# Binding the edge of a bacterial acetyltransferase

The target is a bacterial protein containing an N-acetyltransferase domain. Its binding site combines an exposed β-strand, whose backbone offers hydrogen bonds, with a neighbouring helix that offers a partly nonpolar surface.

Target sequence: MQTERETAVIRPACAGDVAAMADLFGQLGYPVSPQELGDRWLTPDPAREVLVACLDEGIAGVLVWHCLNPLHVAPEWGLISALVVDEGARGSGVGAALLAVAESHAQARGCSQLELSSSLKREGAHRFYLAQGYVERPKRFVKTV

Starting minibinder, 66 residues: MNILGEYEFPDGKLYVRRIKNSKGKTLYLYIFISKDGNVAAELLSRTSKDAKEVYDTIQRELEKLQ

A model of the two together, with the target as the first chain:
Amino acid sequence: MQTERETAVIRPACAGDVAAMADLFGQLGYPVSPQELGDRWLTPDPAREVLVACLDEGIAGVLVWHCLNPLHVAPEWGLISALVVDEGARGSGVGAALLAVAESHAQARGCSQLELSSSLKREGAHRFYLAQGYVERPKRFVKTV
Amino acid sequence: MNILGEYEFPDGKLYVRRIKNSKGKTLYLYIFISKDGNVAAELLSRTSKDAKEVYDTIQRELEKLQ
């Protein structure tokens, strides 16, 4: 039986994706058990959307974004809190597709911008986001509370 | 948004646009939106594909959300 390798479907995550998402978050450097991730995911959050990219052999990527409503600006802001593509699927276009879909969904919700929260340590990630039209904001401040 | 094409199906529309991967290669992103706007799913392909094939593939994946 031949598995189609040149396509990926992007859709909302479902309960069956939790184990694959936990693995992907681990690849990103944020280990989480499937049980703990499942518990967090089951808590409804209408501002959050989780998108998965599906290949024949399983989930190849995940993107999490949030629609924020700051008081001082209109329209709303979109924030991507995670984007990871499986190591075996890098270079396939999955990351670009996940971003394009998140951008379309954010625009449909009335967001004027889509912003990343993740650290950009690697040169490849930096080039990737610039190629997708993102503008670098290299200074940010973080404090453990 | 640069839409290359639009295809109608009984329960929604399928749109296609080009995107580029990290190596600069052009890929095709198919976007399905249901008539009521409540269902959206997409298909990424390395090549241009028949709209009916894309629609059927997307519908099979959407059935998993049931």

All structures and outcomes here are computed predictions; binding has not been measured.

At the start, the binder's fourth strand and the following loop run along the target strand, with binder E42, L44 and R46 making backbone hydrogen bonds to target I10, A8 and E6, respectively. Binder I19 and L29 rest on the target helix, while binder E61 forms a salt bridge with target R11. Each step mutates the working design, the best so far, and is compared with it.

## Step 1: A40→S

Binder A40, on the fourth strand, only grazes target P12 and H105. With serine, predicted affinity increases greatly, and this becomes the working design.

S40 merely brushes target I10 and R11, but the strand pairing, or register, slips by one residue: binder A41 now pairs with target I10, and L43 with target A8. Binder N21, L29 and I31 gain packing on target S92, A97 and S104, respectively. The benefit probably comes from this rearrangement, though serine's own contacts do not explain why it occurs.

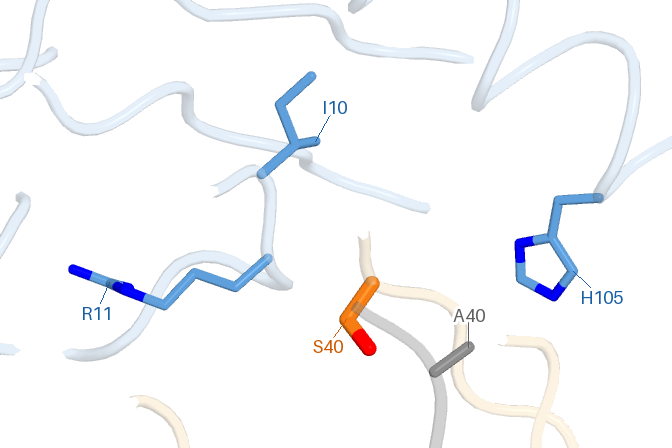
A40→S, with the old side chain gray, the new one orange, and target I10, R11 and H105 blue. Dashes in these pictures mark polar contacts in a single prediction; the text counts only contacts that most of the models share.

## Step 2: A41→E/L43→S

Binder A41 and L43 pair with target I10 and A8, and L43 also rests on target A97. Predicted affinity decreases sharply, and both mutations are dropped.

No reliable pose emerges. A charge beside nonpolar target I10 and the loss of leucine's packing could each be responsible.

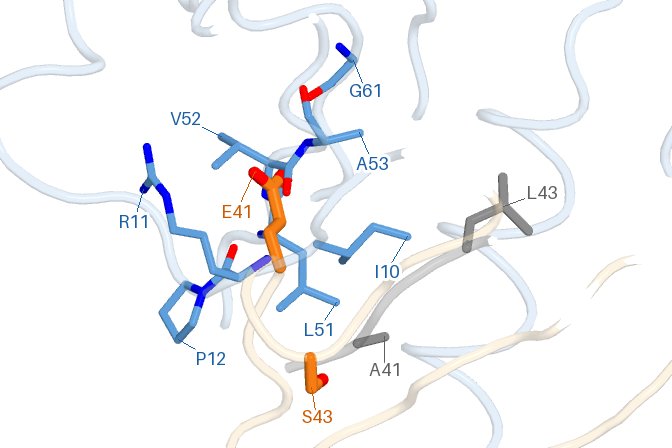
A41→E/L43→S laid onto the earlier pose, near target I10, R11, P12 and V52.

## Step 3: I33→Y/G37→H

Binder I33 lies against target S104 and A108, while the backbone of G37 hydrogen-bonds to target H105. The pair brings a large decrease in predicted affinity and is discarded.

Neither new residue holds a steady contact, and binder E42 pairs with target I10 again, as at the start. One or both rings may be too bulky to sit against the helix.

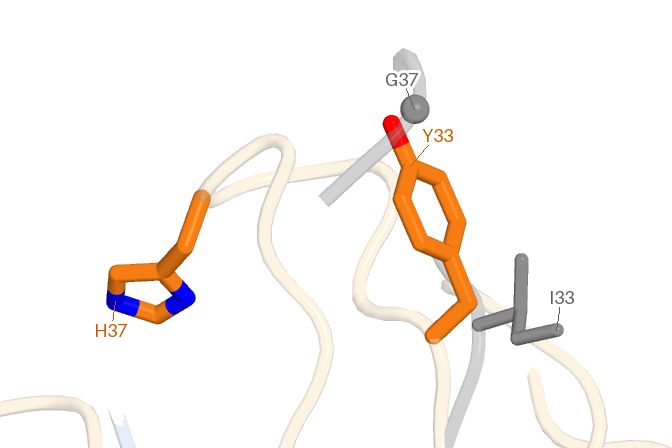
I33→Y/G37→H, with the old binder laid onto the new pose.

## Step 4: A41→G/L62→Y

Binder A41 pairs with target I10, and L62, on the binder's helix, touches target R11. Predicted affinity decreases, so the working design stands.

G41 preserves the backbone bond, but Y62 has no lasting contact. The cost could lie in glycine loosening the strand, in the lost leucine packing, or in both.

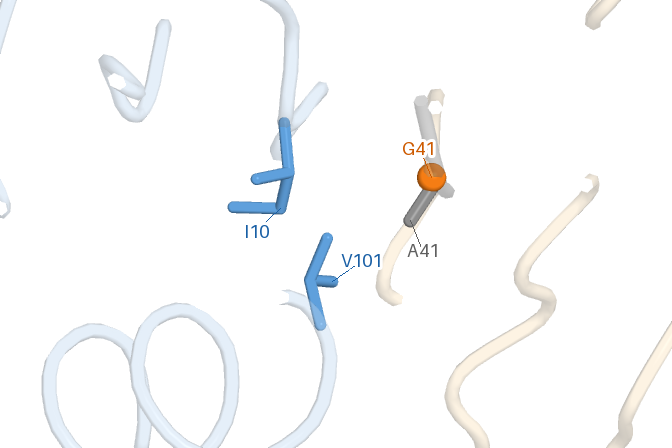
A41→G beside target I10 and V101.

## Step 5: A41→D

Binder A41, the backbone partner of target I10, now changes alone. Predicted affinity decreases steeply, and alanine stays.

The variant cannot be placed with confidence. Aspartate is a poor strand former, and its charge would probably be costly to shield from water near target I10 and V101.

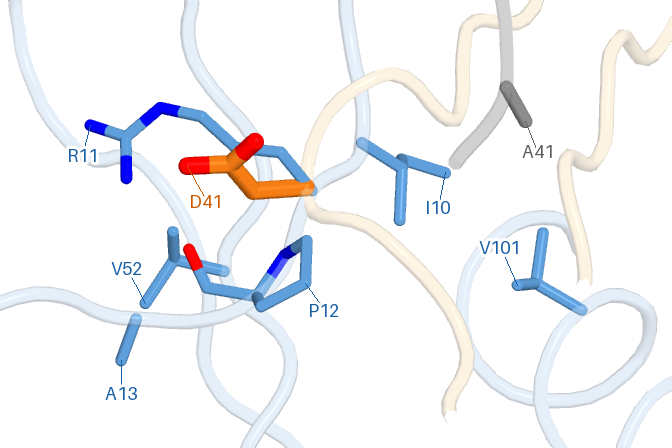
A41→D laid onto the earlier pose, near target I10, R11, P12 and V101.

## Step 6: I31→W

Binder I31, on the third strand, sits against target V101 and S104. Tryptophan greatly decreases predicted affinity and is not kept.

W31 finds no stable contact, binder L29 and V39 lose packing on the target helix, and the starting bond between binder E42 and target I10 returns. The indole seems too large for the space between sheet and helix.

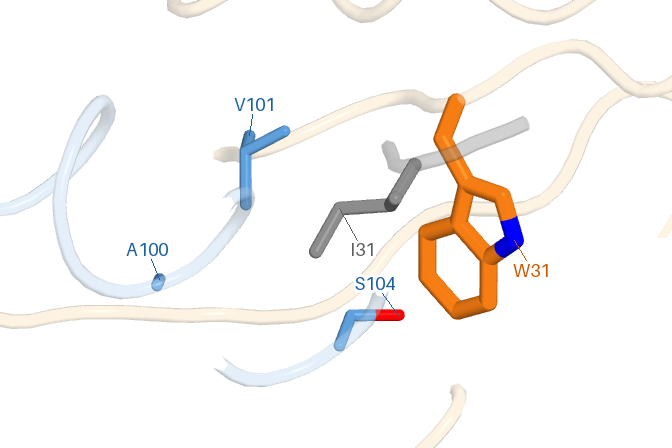
I31→W with target A100, V101 and S104.

## Step 7: A41→V

Valine adds two methyl groups to binder A41, which pairs with target I10. The result is a large decrease in predicted affinity, and the mutation is dropped.

V41 only skims target V9, I10 and R11, surrendering the backbone bond to binder E42. Valine is uncharged and generally suits strands, so the likely problem is that this register has little room at position 41.

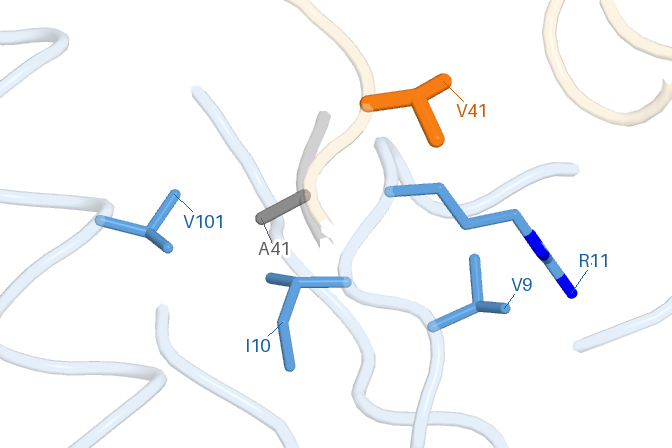
A41→V with target V9, I10, R11 and V101.

## Step 8: N21→L

Binder N21, on the second strand, contacts S92 in the loop before the target helix. Predicted affinity decreases strongly with leucine, so asparagine remains.

There is no dependable pose to interpret. A branched hydrocarbon may be a poor match for the polar backbone of this glycine-rich loop.

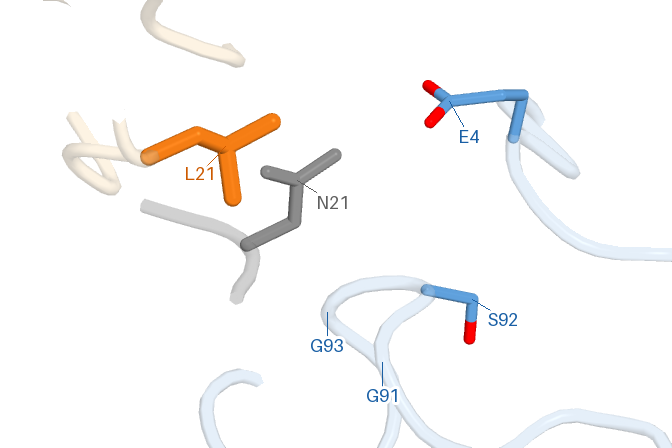
N21→L laid onto the earlier pose, near target E4, G91, S92 and G93.

## Step 9: E42→S/S45→K

Binder E42 lightly touches target T7 and A8, and S45 just reaches target E6. Predicted affinity increases, and both mutations join A40→S in the working design.

S42 remains marginal, but K45 makes a backbone bond with target R5 and lies against target T7. Binder L43 gains hydrogen bonds to target T7, while N21 loses its packing on target S92. Longer strand pairing is the likely benefit. Removing an acid and adding a base may also suit nearby target E4 and E6, but neither mutation can be credited alone.

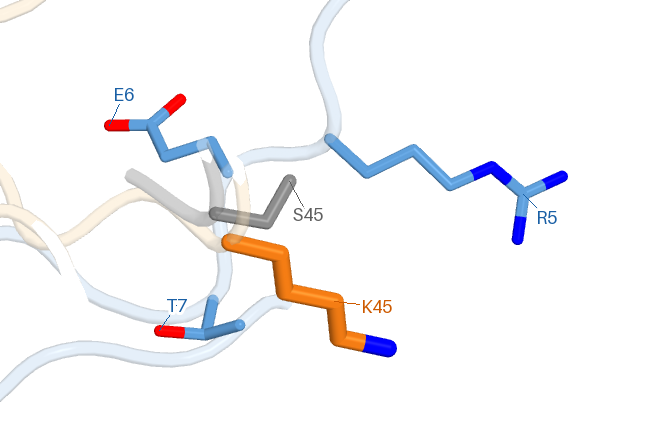
S45→K alongside target R5, E6 and T7.

## Step 10: I19→L/S48→N

Binder I19 covers target A96 and A97, whereas loop residue S48 has no regular partner. Predicted affinity decreases, and neither mutation is retained.

L19 covers the same alanines, and N48 stays free. The pose shifts, however: binder S22 bonds to target G91, while V39 loses its helix packing and A41 its bond to target I10. That exchange may be unfavorable, although which mutation drives it is unclear.

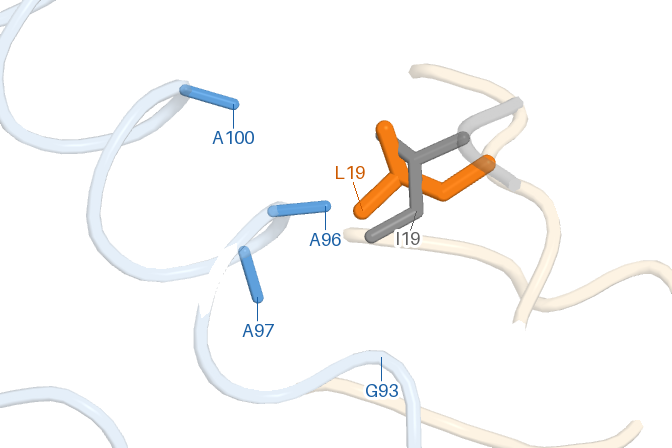
I19→L with target G93, A96, A97 and A100.

## Step 11: L29→F

Binder L29 nestles against target A97 and V101. Phenylalanine produces a steep decrease in predicted affinity, and leucine is kept.

No trustworthy pose is found. Since both residues are hydrophobic, shape probably matters: a rigid ring may not fit where leucine does.

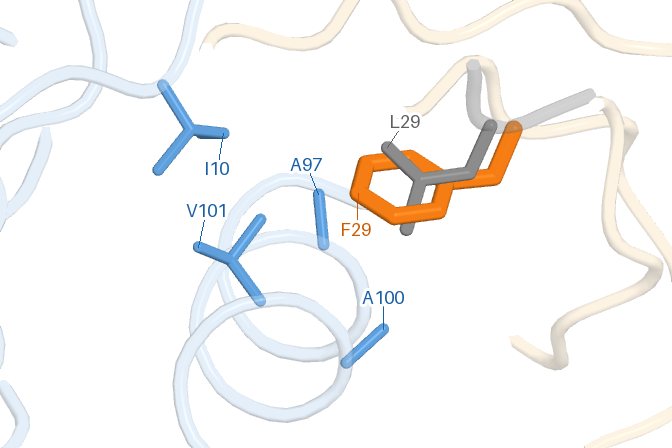
L29→F near target I10, A97, A100 and V101.

## Step 12: K49→R

Binder K49, in a loop, makes glancing contact with target M1. Predicted affinity is essentially unchanged, and the working design keeps lysine.

R49 has no persistent contact. Exchanging one positive side chain for another appears to matter little at the rim.

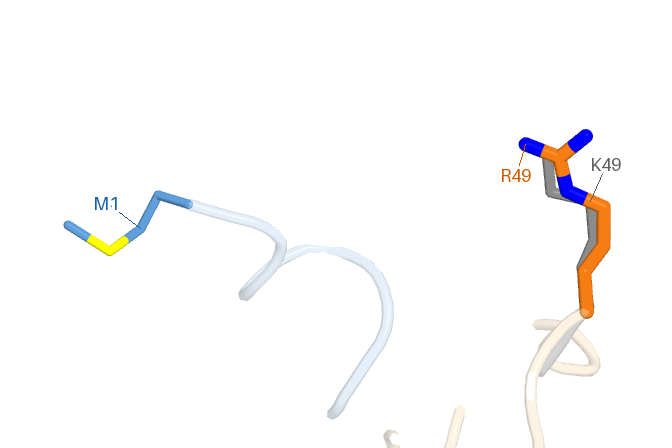
K49→R near target M1.

## Step 13: S40→G

Binder S40 brushes target I10 and R11. With glycine, predicted affinity holds about level, so serine stays.

G40 grazes target I10. Binder N21 and S22 gain contacts with the target loop at G91 and S92, perhaps offsetting E61's lost packing on target R11 and C54. The serine hydroxyl thus seems dispensable in this working design.

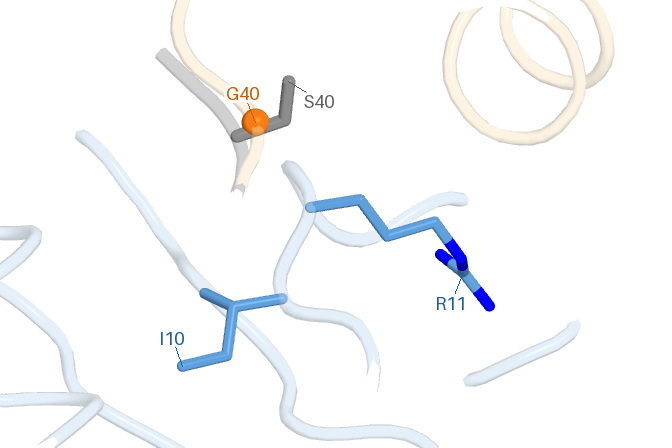
S40→G beside target I10 and R11.

## Step 14: L65→V

Near the end of the binder's helix, L65 leans on target P12 and C14. Predicted affinity hardly moves, and valine is not adopted.

V65 retains target C14 but no longer packs against P12, suggesting that the proline contact contributes little.

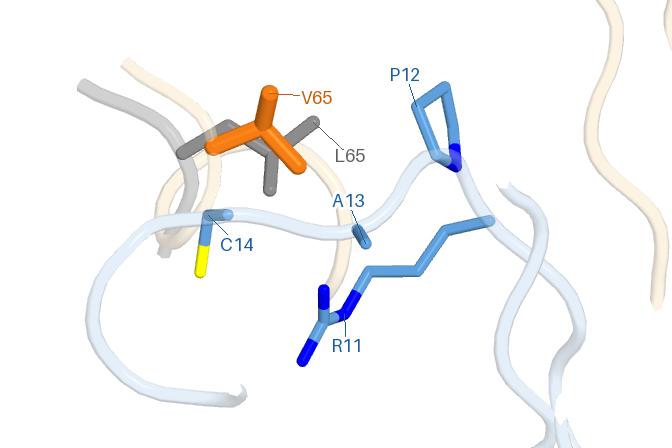
L65→V with target R11, P12, A13 and C14.

## Step 15: A41→L/E61→Q

Binder A41 pairs with target I10. Binder E61 lies against target V9, R11 and C54 and forms the salt bridge with R11. Predicted affinity stays about the same, leaving the working design in place.

In a shifted pose, L41 trades its backbone bond for packing on target V9, which Q61 scarcely reaches. The salt bridge and binder V39's helix contacts disappear, while binder N21 and S22 engage the target loop. A larger residue again seems incompatible with the register, but here the alternative pose apparently compensates.

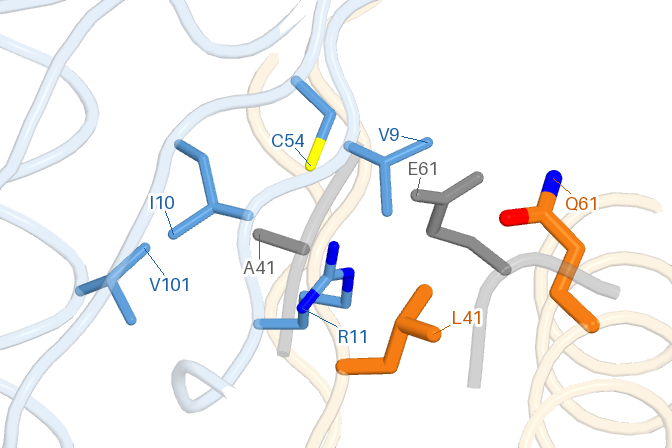
A41→L/E61→Q with target V9, I10, R11, C54 and V101.

## Step 16: S22→T/L43→F

Binder S22 grazes target G91. Binder L43 bonds through its backbone to target T7 and A8 and packs against A8 and A97. Predicted affinity decreases greatly, and the pair is set aside.

T22 gains a backbone bond with target G91, but F43 moves onto target V9. The starting register returns, pairing binder S42 with target I10 and L44 with target A8. The ring may not fit leucine's place by the helix, though its effect is not isolated.

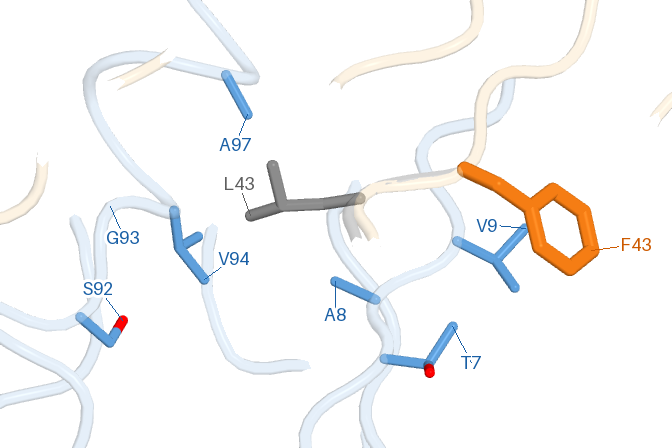
L43→F with target T7, A8, V9, V94 and A97.

## Step 17: N21→G/L43→R

Binder N21 skims target G91, S92 and G93, while L43 bridges the target's strand and helix. A large decrease in predicted affinity follows, and neither mutation carries forward.

G21 remains peripheral. R43 rests on target V9 without leucine's backbone bonds, and binder V39 loses its helix packing as the pose moves. A new salt bridge between binder R17 and target E103 does not make up the difference. Arginine may be unsuited to leucine's nonpolar niche, and glycine could also weaken the second strand.

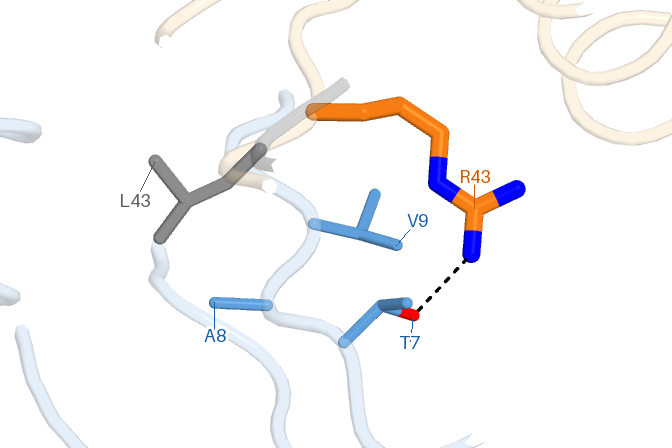
L43→R near target T7, A8 and V9, with the old binder laid onto the new pose.

## Step 18: S40→W/E61→W

Binder S40 lightly contacts target I10 and R11, while E61 packs against target V9, R11 and C54 and pairs with the arginine's charge. Predicted affinity decreases, and the working design is unchanged.

W40 covers target R11 and P12, but W61 keeps only target V9, and binder L65 loses target P12 and C14. The rings probably displace the binder's helix, and the new contacts seem not to repay the lost packing and charge pairing.

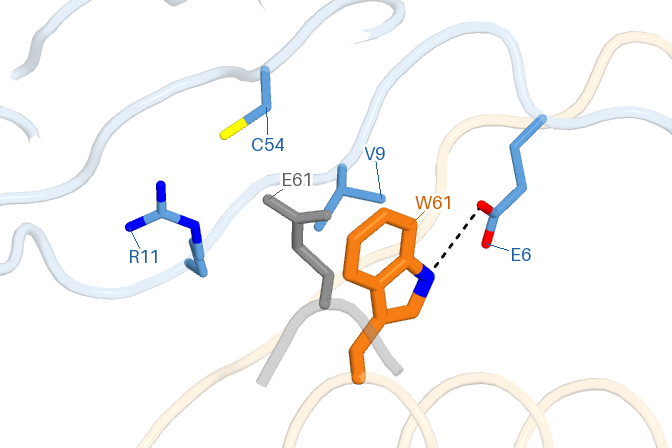
E61→W with target E6, V9, R11 and C54.

## The final design: A40→S/E42→S/S45→K

The best design overall comes from step 9. Its modelled interface is confident, and its predicted affinity is far above that of the start.

Final sequence: MNILGEYEFPDGKLYVRRIKNSKGKTLYLYIFISKDGNVSASLLKRTSKDAKEVYDTIQRELEKLQ

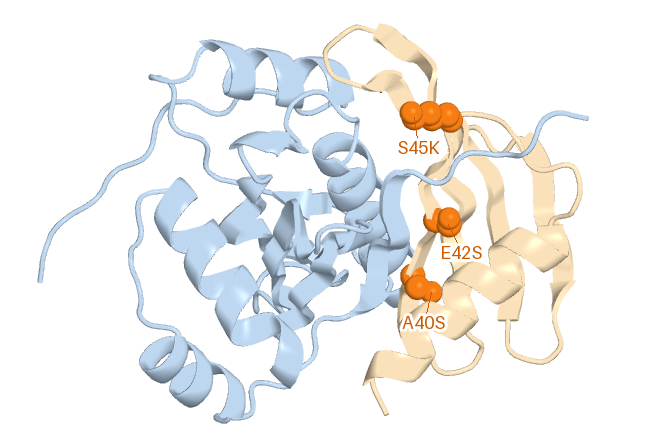
The final complex, with the target pale blue, the binder pale orange, and the side chains changed by A40→S/E42→S/S45→K as orange spheres.

## What this target wants

The predictions favor a binder that pairs with the target strand while laying its sheet on the adjacent helix. The preferred register joins the backbone of binder A41 to target I10, L43 to target T7 and A8, and K45 to target R5. It is best served by alanine at binder position 41, leucine at 43, and serine or glycine at 40. Serine at 42 and lysine at 45 are supported only as a pair.

Against the target helix, the favored side chains are aliphatic and moderate in size, as in binder I19, L29, I31 and V39, with the backbone of G37 reaching target H105. On the binder's helix, E61 complements target R11, although one shifted pose manages without that salt bridge, and position 65 accepts leucine or valine.

The predictions disfavor aromatic rings at binder positions 29 and 31, aspartate or valine at 41, and leucine at 21. Replacing L43 also looks risky, though it is only tested alongside other mutations. Above all, they favor preserving the register: variants that slip back to the starting pairing lose much predicted affinity, even when they gain contacts elsewhere.